# Designing an Antibody Fv against a DUF4430 Domain-Containing Protein from Entelegynae

The target is a DUF4430 domain-containing protein from Entelegynae, and the sequence shown may be one domain of it.

Target sequence: MRVQYSLNIGDEKDIVHTIFLRVPGNITVFEVMQLAQDADAKYKFQGKKMREQLLIYDIAGITNDFEDGKFWLLYVGKDAESMRYTNESPDKIALQDGTHIVMWYKKAHI

Starting antibody Fv, heavy and light chains, each numbered sequentially: VH: EVKLEESGGGLVQPGGSMKLSCVASRFFSKQPWFNWVRQSPEKGLEWVAQIMVTPYGVATHYAESVKGRFTISRDDSKSSVYLQMNNLRAEDTGIYYCTGTNYDNWGQGTLVTVSA VL: DIVMTQAAPSVPVTPGESVSISCRSSKSLDEKTEDLSLYWFLQRPGQSPQLLIYRISKRFSGVPDRFSGSGSGTAFTLRISRVEAEDVGVYYCMQDDDDTITFGAGTKLELK

Co-folded model of the target and the binder:
Amino acid sequence: MRVQYSLNIGDEKDIVHTIFLRVPGNITVFEVMQLAQDADAKYKFQGKKMREQLLIYDIAGITNDFEDGKFWLLYVGKDAESMRYTNESPDKIALQDGTHIVMWYKKAHI
Amino acid sequence: EVKLEESGGGLVQPGGSMKLSCVASRFFSKQPWFNWVRQSPEKGLEWVAQIMVTPYGVATHYAESVKGRFTISRDDSKSSVYLQMNNLRAEDTGIYYCTGTNYDNWGQGTLVTVSA
Amino acid sequence: DIVMTQAAPSVPVTPGESVSISCRSSKSLDEKTEDLSLYWFLQRPGQSPQLLIYRISKRFSGVPDRFSGSGSGTAFTLRISRVEAEDVGVYYCMQDDDDTITFGAGTKLELK
Repeated sequence: MRVQYSLNIGDEKDIVHTIFLRVPGNITVFEVMQLAQDADAKYKFQGKKMREQLLIYDIAGITNDFEDGKFWLLYVGKDAESMRYTNESPDKIALQDGTHIVMWYKKAHI
Repeated sequence: EVKLEESGGGLVQPGGSMKLSCVASRFFSKQPWFNWVRQSPEKGLEWVAQIMVTPYGVATHYAESVKGRFTISRDDSKSSVYLQMNNLRAEDTGIYYCTGTNYDNWGQGTLVTVSA
Repeated sequence: DIVMTQAAPSVPVTPGESVSISCRSSKSLDEKTEDLSLYWFLQRPGQSPQLLIYRISKRFSGVPDRFSGSGSGTAFTLRISRVEAEDVGVYYCMQDDDDTITFGAGTKLELK
């Protein structure tokens, strides 16, 4: 199964990193994130498991910042045109061949 | 690295109230969560409460032994986390630590003694 | 609540010896996310706890490489190779799974 995983940093995508992975079938977004960090330290992340949500709060040493209202937000789609924000936990999102995953560090008024 | 300092401990009678403070001297806004953890000779280390900030809001969680009696809160303008403790019991006696995200920084602790 | 059991309340050790400290959970951690949930701490006499290991096996910054963590499911181990005098203290495991956080009772490392 082929997946694309990108890091977008900044409201205007000031920095974008992309990794392409061949992964086993029947895995989640979270497992892709784990495989990506094992393949390239740029994708190193920190997370916290909660009852209903897995929070990703740091990627590449860039941490969620409550005062600035900047957070890592998850987007998933079958291609660039179908990308959608989701608040679904990354460990609960199943993948299809060709899925595009984006973690985007940007302002997210809460 | 975040630096944490607890305060507000002391002697209190059973049924009394007390408020603990934890001040983060740096990087408060980059701590997605804080915890209160207490320590006693009888129970060792015991988690008390957690406060988290997510894109969806502020969440709090409590140990069953303190639920309904303790309230964790935060004041971002003062870079502080608080623990309001009500209806205190002898078993609440211990050293109370504040710890930050990933448990990588702990304050020095503040002693709470609940005794008649 | 998940109970974390450290069966040995103390372990005597000769300096230079290698030791292992065991920790067991009362139920299996989620296989896919257990990596995020398991920590080890050292508390030296008169000090606050300090993080040694996070994510089962990741050494915290500044922790010597003679410390290592391993395990899965219900069984977790902290290994200390070539114990030094500064390693004396109480070692705690902790799980942070879902909205519950529980510590083991601790294992005291003592030099003979």

The structures here are computed models, and every outcome is a predicted ranking, not a measured affinity.

## 1. Heavy Tyr56 to Asn, light Leu36 to Phe, light Asp99 to Glu

In the variant carrying heavy Tyr56 to Asn, light Leu36 to Phe and light Asp99 to Glu, predicted recognition of the target is poorer than in the template, which stays the starting design. In the template, heavy Tyr56 in CDR-H2 hydrogen-bonds to target Tyr85 and lies against Tyr85 and Asn87; Asn56 keeps only glancing contact. Light Leu36 in CDR-L1 sits among target Phe30, Gly47 and Leu54, but Phe36 has no steady contact. Light Asp99 in CDR-L3 pairs with target Arg51, and Glu99 only grazes it. Lost aromatic and nonpolar contact may explain the drop, but the three edits cannot be separated here.

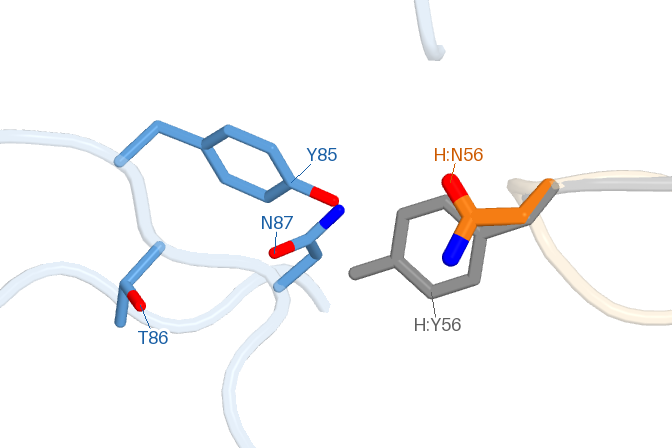
Heavy Tyr56 to Asn near target Tyr85, Thr86 and Asn87, with the old side chain in gray, the new one in orange and the target's residues in blue. Throughout, dashed lines are the polar contacts of just the one model drawn; the description keeps to bonds found in a majority of the models.

## 2. Light Arg55 to Thr

Light Arg55 to Thr is next; binding to the target drops, per model, and the template is unchanged. Arg55, in CDR-L2, uses its side chain to hydrogen-bond to the backbone of target Phe45. Thr55 makes no steady contact with the target. A likely reason is length: threonine is much shorter than arginine and also lacks its charge. Elsewhere, the light Lys32 salt bridge with target Glu31 disappears, while heavy Asn102 gains hydrogen bonds to target Gln46 and Tyr57. These gains do not rescue the predicted ranking.

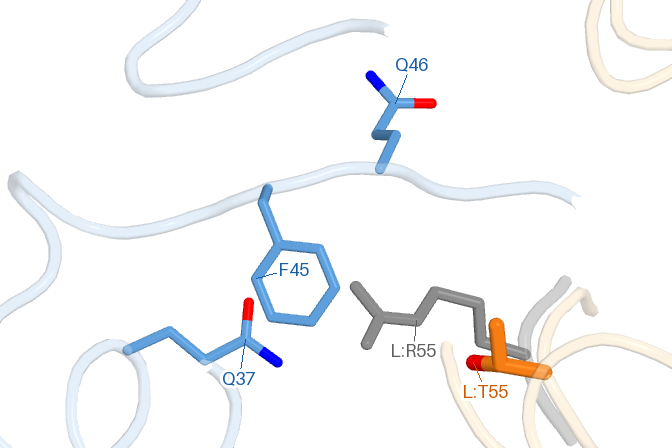
Light Arg55 to Thr, shown with target Gln37, Phe45 and Gln46.

## 3. Light Asp99 to Tyr

On this prediction, light Asp99 to Tyr would make binding weaker, so the template stays as it was. Asp99 both touches target Arg51 and forms a salt bridge with it. Tyr99 still rests against Arg51, but the salt bridge is gone. The inference is that contact alone does not replace the attraction between opposite charges. Light Asp97 also loses its salt bridge with target Lys49, whereas heavy Lys30 gains one with target Asp65, so the change is not confined to the edited position.

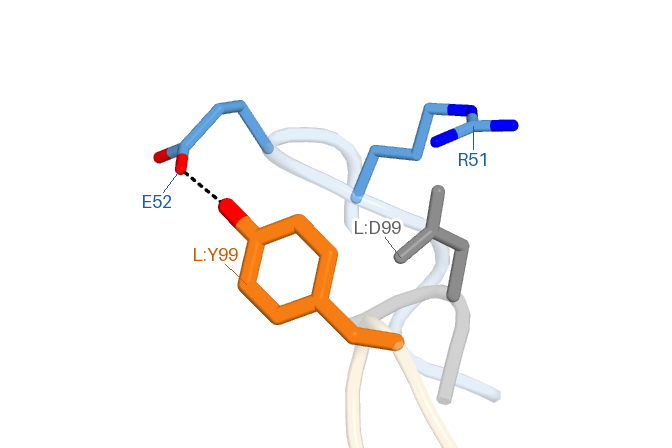
Light Asp99 to Tyr, shown with target Arg51 and Glu52.

## 4. Light Thr33 to Asn

In the light Thr33 to Asn variant, recognition of the target is predicted to be far poorer than in the template, which is kept. Thr33, in CDR-L1, touches target Phe30, Lys49 and Asp91 and hydrogen-bonds to Lys49. For Asn33 the model does not settle on a trustworthy placement, so its contacts cannot be compared. One possible reason is that asparagine is larger than threonine and swaps its methyl group for a polar amide, which may suit the mixed surroundings less well.

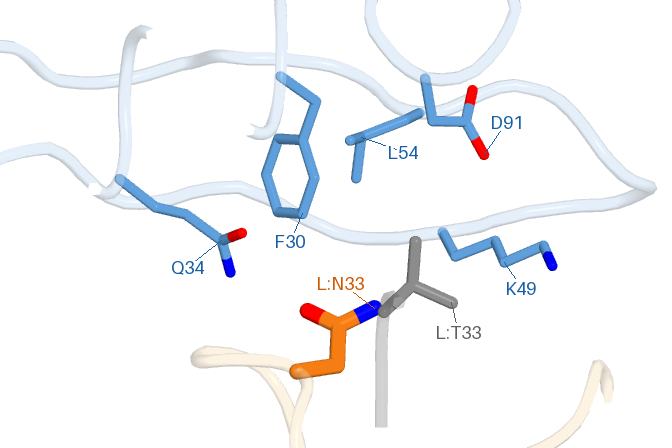
Light Thr33 to Asn, shown with target Phe30, Gln34, Lys49, Leu54 and Asp91.

## 5. Heavy Trp33 to Leu, heavy Thr101 to Ser, light Tyr54 to Gly

This design combines heavy Trp33 to Leu, heavy Thr101 to Ser and light Tyr54 to Gly; binding to the target drops, per model, and the template stands. Heavy Trp33 in CDR-H1 spans target Lys48 and Tyr57, while Leu33 reaches only Lys48. Heavy Thr101 in CDR-H3 rests on Tyr57, and Ser101 scarcely meets it. Light Tyr54, a framework residue, has only slight contact with target Lys44 and Gln46, and Gly54 has none that is steady. Reduced contact with Tyr57 is a plausible reason, since both heavy edits shrink the side chain, but no single edit can be blamed.

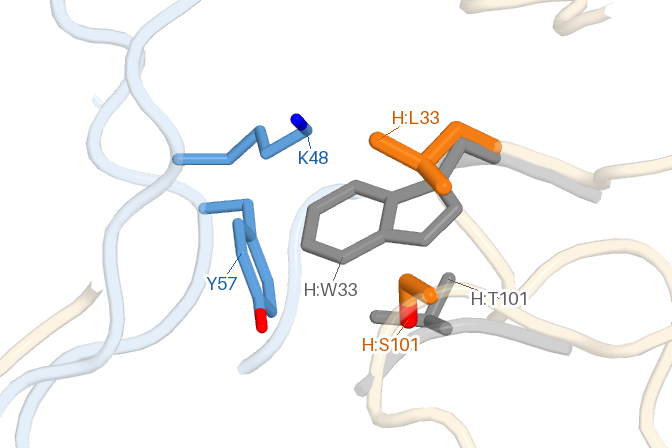
Heavy Trp33 to Leu and heavy Thr101 to Ser, shown with target Lys48 and Tyr57.

## 6. Light Leu36 to Gly

On this prediction, light Leu36 to Gly would make binding far weaker, and the template is retained. Leu36 is the CDR-L1 residue that lies against target Phe30, Gly47 and Leu54. With Gly36, the model gives no reliable placement of the binder, so there are no new contacts to read. The simplest inference is that glycine, having no side chain beyond a hydrogen, cannot supply the nonpolar contact that leucine makes with Phe30 and Leu54.

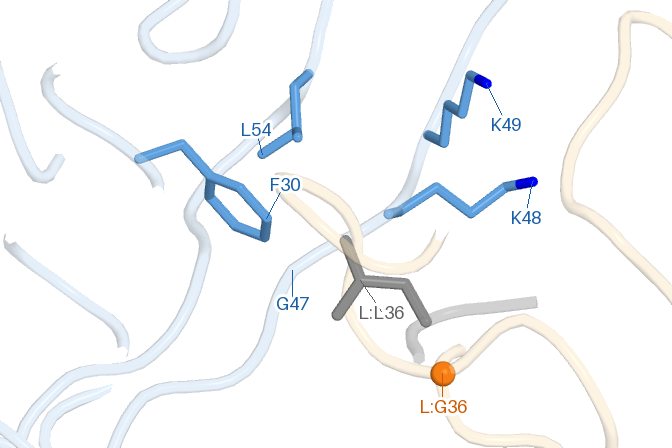
Light Leu36 to Gly, laid onto the earlier design's pose, with target Phe30, Gly47, Lys48, Lys49 and Leu54.

## 7. Light Asp99 to Glu

In the light Asp99 to Glu variant, predicted recognition of the target is about equal to that of the template, which does not change. Like Asp99, Glu99 touches target Arg51 and forms a salt bridge with it. Both side chains are negatively charged, which probably explains the similar result despite glutamate's extra length. This bears on the first design, which included the same edit: on its own the edit costs little, so the earlier drop more likely involves heavy Tyr56, light Leu36 or both.

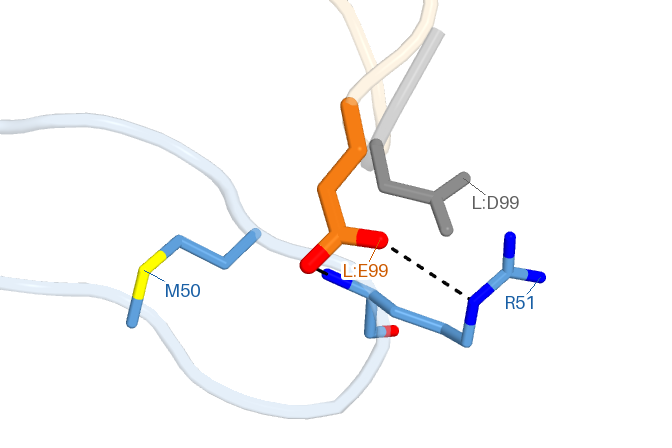
Light Asp99 to Glu, shown with target Met50 and Arg51.

## 8. Light Leu36 to Ile

Light Leu36 to Ile is the edit here; binding to the target drops sharply, per model, and the template remains in place. Leucine at this position touches target Phe30, Gly47 and Leu54, whereas the Ile36 model has no dependable placement. Isoleucine is as nonpolar as leucine and equal in atom count, but it branches closer to the backbone. It may be, then, that side-chain shape matters here as well as greasiness. That reading also fits the loss of contact seen with the bulkier Phe36.

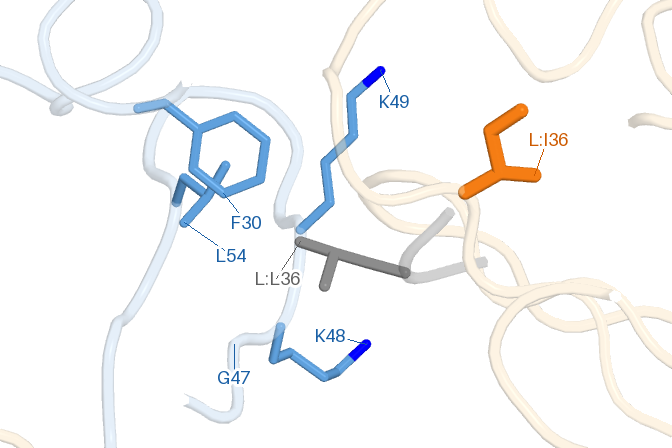
Light Leu36 to Ile, laid onto the earlier design's pose, with target Phe30, Gly47, Lys48, Lys49 and Leu54.

## 9. Light Ile101 to Ala

On this prediction, light Ile101 to Ala would make binding stronger, and the edited design becomes the template. Residue 101 is in CDR-L3 but has no steady contact with the target, either as isoleucine or as alanine. The one listed change is a loss: light Thr33 no longer hydrogen-bonds to target Lys49. The contacts therefore do not explain the gain. An effect within the antibody is possible, but nothing here shows one.

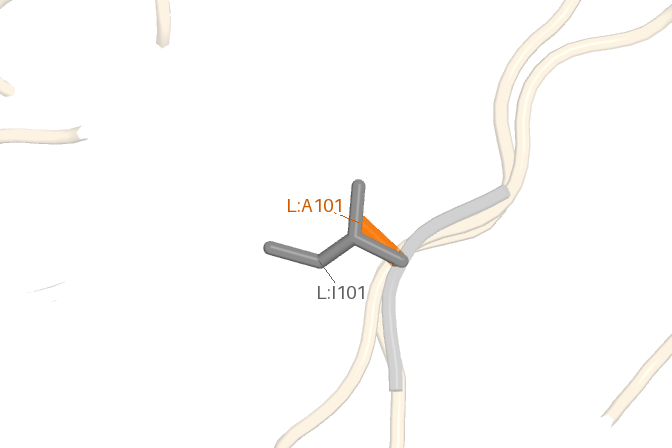
Light Ile101 to Ala, with no target residue close enough to be drawn.

## 10. Heavy Val53 to Ser

In the heavy Val53 to Ser variant, recognition of the target is predicted to be poorer than in the template, which still carries light Ala101. Val53, in CDR-H2, touches target Phe66 and Phe71. Ser53 keeps Phe66 but loses Phe71, and neighboring heavy Pro55 loses its contact with target Leu73. Serine is smaller and more polar than valine, so it is probably a poorer partner for these nonpolar side chains. Heavy Asn102 gains hydrogen bonds to target Gln46 and Tyr57, without making up the difference.

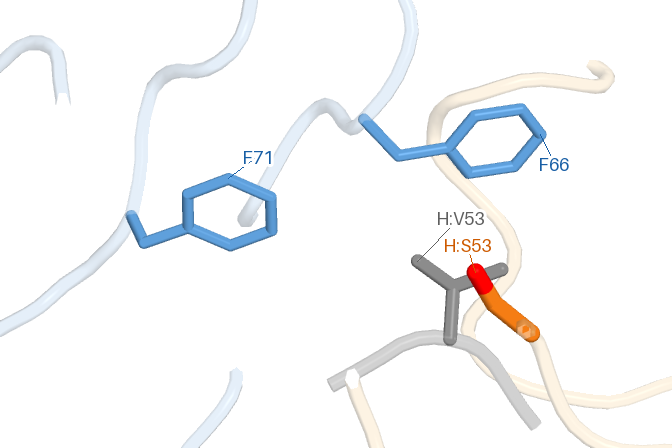
Heavy Val53 to Ser, shown with target Phe66 and Phe71.

## 11. Heavy Pro32 to Thr

Heavy Pro32 to Thr comes next; binding to the target rises, per model, and the edit is carried forward in the new template. Pro32, in CDR-H1, touches target Tyr57 and Thr63. Thr32 keeps Tyr57 and gives up Thr63, with no new contact listed. The interface thus offers no direct reason for the improvement. What it does show is that proline is not required to maintain contact with Tyr57.

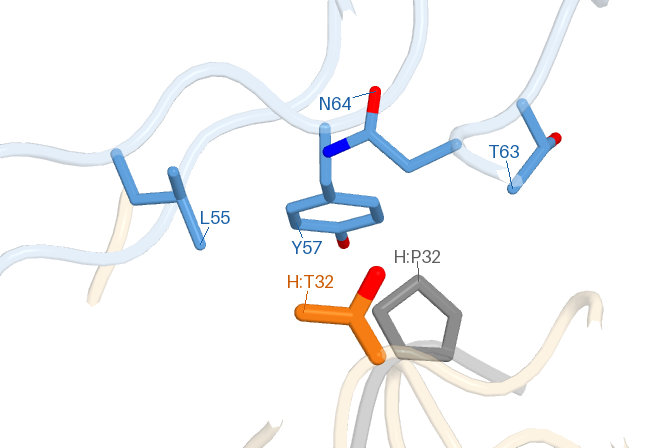
Heavy Pro32 to Thr, shown with target Leu55, Tyr57, Thr63 and Asn64.

## 12. Heavy Met52 to Ile, heavy Gly57 to Ser, light Asp97 to Tyr

On this prediction, heavy Met52 to Ile, heavy Gly57 to Ser and light Asp97 to Tyr together would make binding stronger, and all three enter the template. Heavy Met52 in CDR-H2 touches target Lys48 and Met50; Ile52 leaves Lys48, keeps Met50 and adds Leu55. Heavy residue 57, also in CDR-H2, has no steady target contact before or after. Light Asp97 in CDR-L3 has none in this template, but Tyr97 lies against target Lys49. Added nonpolar contact may help, although a salt bridge between light Asp96 and target Lys48 is lost, and the gain cannot be assigned to one edit.

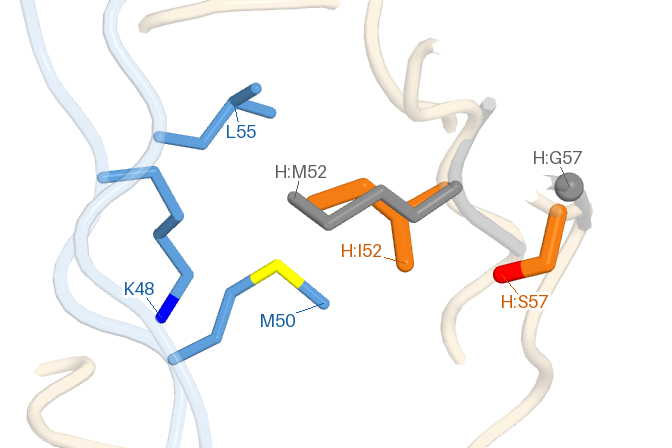
Heavy Met52 to Ile and heavy Gly57 to Ser, shown with target Lys48, Met50 and Leu55.

## 13. Light Lys32 to Trp, light Thr33 to Tyr, light Asp99 to Leu

In the variant with light Lys32 to Trp, light Thr33 to Tyr and light Asp99 to Leu, predicted recognition of the target is far poorer than in the template, which is left alone. Lys32 in CDR-L1 forms a salt bridge with target Glu31; Trp32 loses it and only skims Phe30 and Gln34. Tyr33 gains hydrogen bonds to Lys49 and Asp91 but loses contact with Phe30. Leu99 touches Met50 and Arg51 without the former salt bridge to Arg51. Losing two charge pairs is a plausible reason, though the edits are not separated.

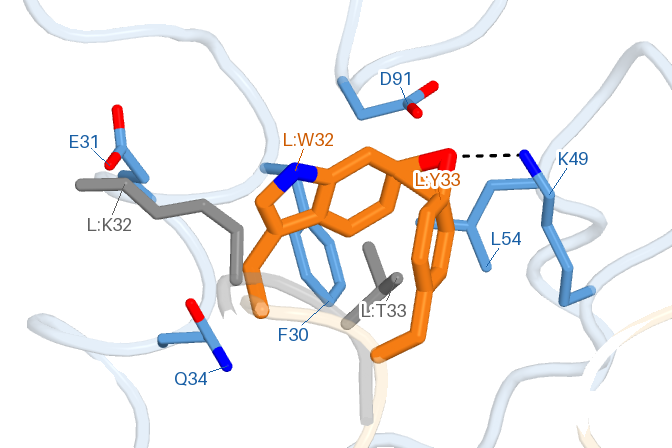
Light Thr33 to Tyr and light Lys32 to Trp, shown with target Phe30, Glu31, Gln34, Lys49, Leu54 and Asp91.

## 14. Light Asp99 to Leu

Light Asp99 to Leu is now made alone; binding to the target drops, per model, and the template holds. Asp99 touches target Arg51, forms a salt bridge with it and hydrogen-bonds to its backbone. Leu99 touches Met50 and Arg51 but has neither polar link. As with Tyr99, the missing negative charge is the likely reason. Light Asp98 also loses its salt bridge with target Lys49. The drop is smaller than in the preceding design, which suggests that changing light Lys32, Thr33 or both adds to the harm there.

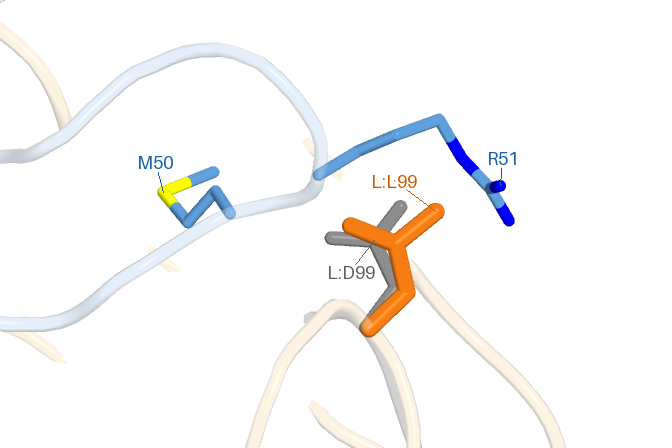
Light Asp99 to Leu, shown with target Met50 and Arg51.

## 15. Light Tyr97 to Leu

On this prediction, light Tyr97 to Leu would make binding no different, to within a small margin, and the template keeps Tyr97. Both side chains rest against target Lys49, and with Leu97 light Thr33 touches Lys49 too. Since leucine has no ring or hydroxyl, neither feature of tyrosine seems essential here; nonpolar contact with the lysine may be enough.

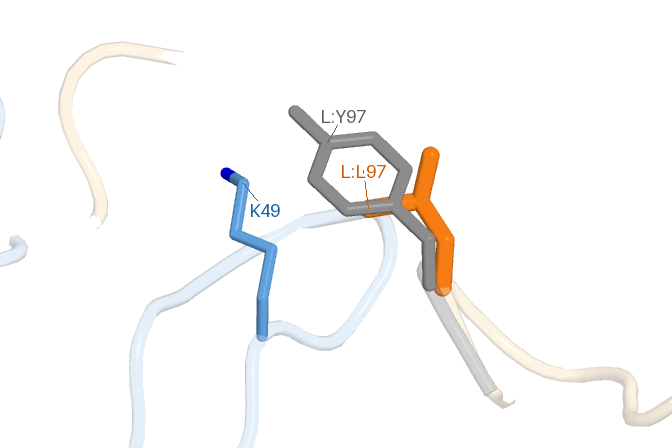
Light Tyr97 to Leu, shown with target Lys49.

## The best design and what this target wants

The best design overall is the template set by the twelfth design. It carries heavy Thr32, Ile52 and Ser57 and light Tyr97 and Ala101, and it is predicted to bind far better than the starting design.

Final design, heavy and light chains: VH: EVKLEESGGGLVQPGGSMKLSCVASRFFSKQTWFNWVRQSPEKGLEWVAQIIVTPYSVATHYAESVKGRFTISRDDSKSSVYLQMNNLRAEDTGIYYCTGTNYDNWGQGTLVTVSA VL: DIVMTQAAPSVPVTPGESVSISCRSSKSLDEKTEDLSLYWFLQRPGQSPQLLIYRISKRFSGVPDRFSGSGSGTAFTLRISRVEAEDVGVYYCMQDYDDTATFGAGTKLELK

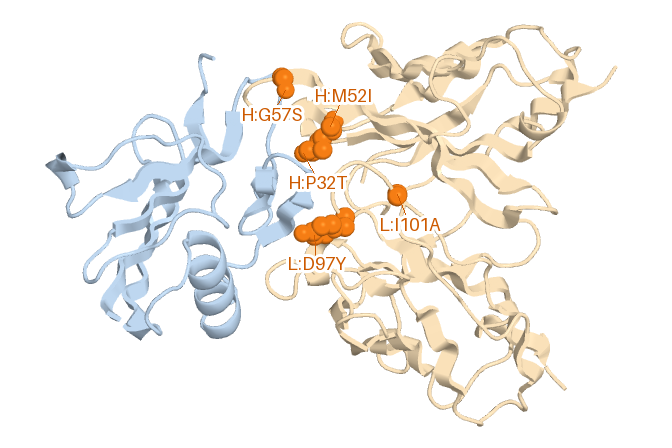
The whole final complex, with the target in pale blue, the binder in pale orange and the side chains that differ from the start as orange spheres.

The predictions favor a light chain that matches both the charge and the shape of its surroundings. Position 99 should carry a negative charge facing target Arg51: aspartate and glutamate rank alike, while tyrosine and leucine do worse. Position 36 favors leucine beside Phe30 and Leu54; glycine and isoleucine are each strongly disfavored, and phenylalanine appears only in a losing combination. Threonine is favored at position 33 over asparagine, and arginine at position 55 over threonine. Lysine at position 32 pairs with target Glu31, but its replacement was tried only alongside other edits. Position 97 accepts tyrosine or leucine against Lys49.

On the heavy chain, valine at position 53 is favored over serine near Phe66 and Phe71. Keeping Trp33 by Tyr57 and Tyr56 by Tyr85 looks sensible, though both were changed only in combinations. Ile52, near Met50 and Leu55, likewise arrives with other edits. The gains from heavy Thr32 and light Ala101 stand on their own, but the contacts do not explain them.

What the predictions advise against is removing the negative charge opposite Arg51, trimming or reshaping light Leu36, and putting a small polar side chain at heavy position 53.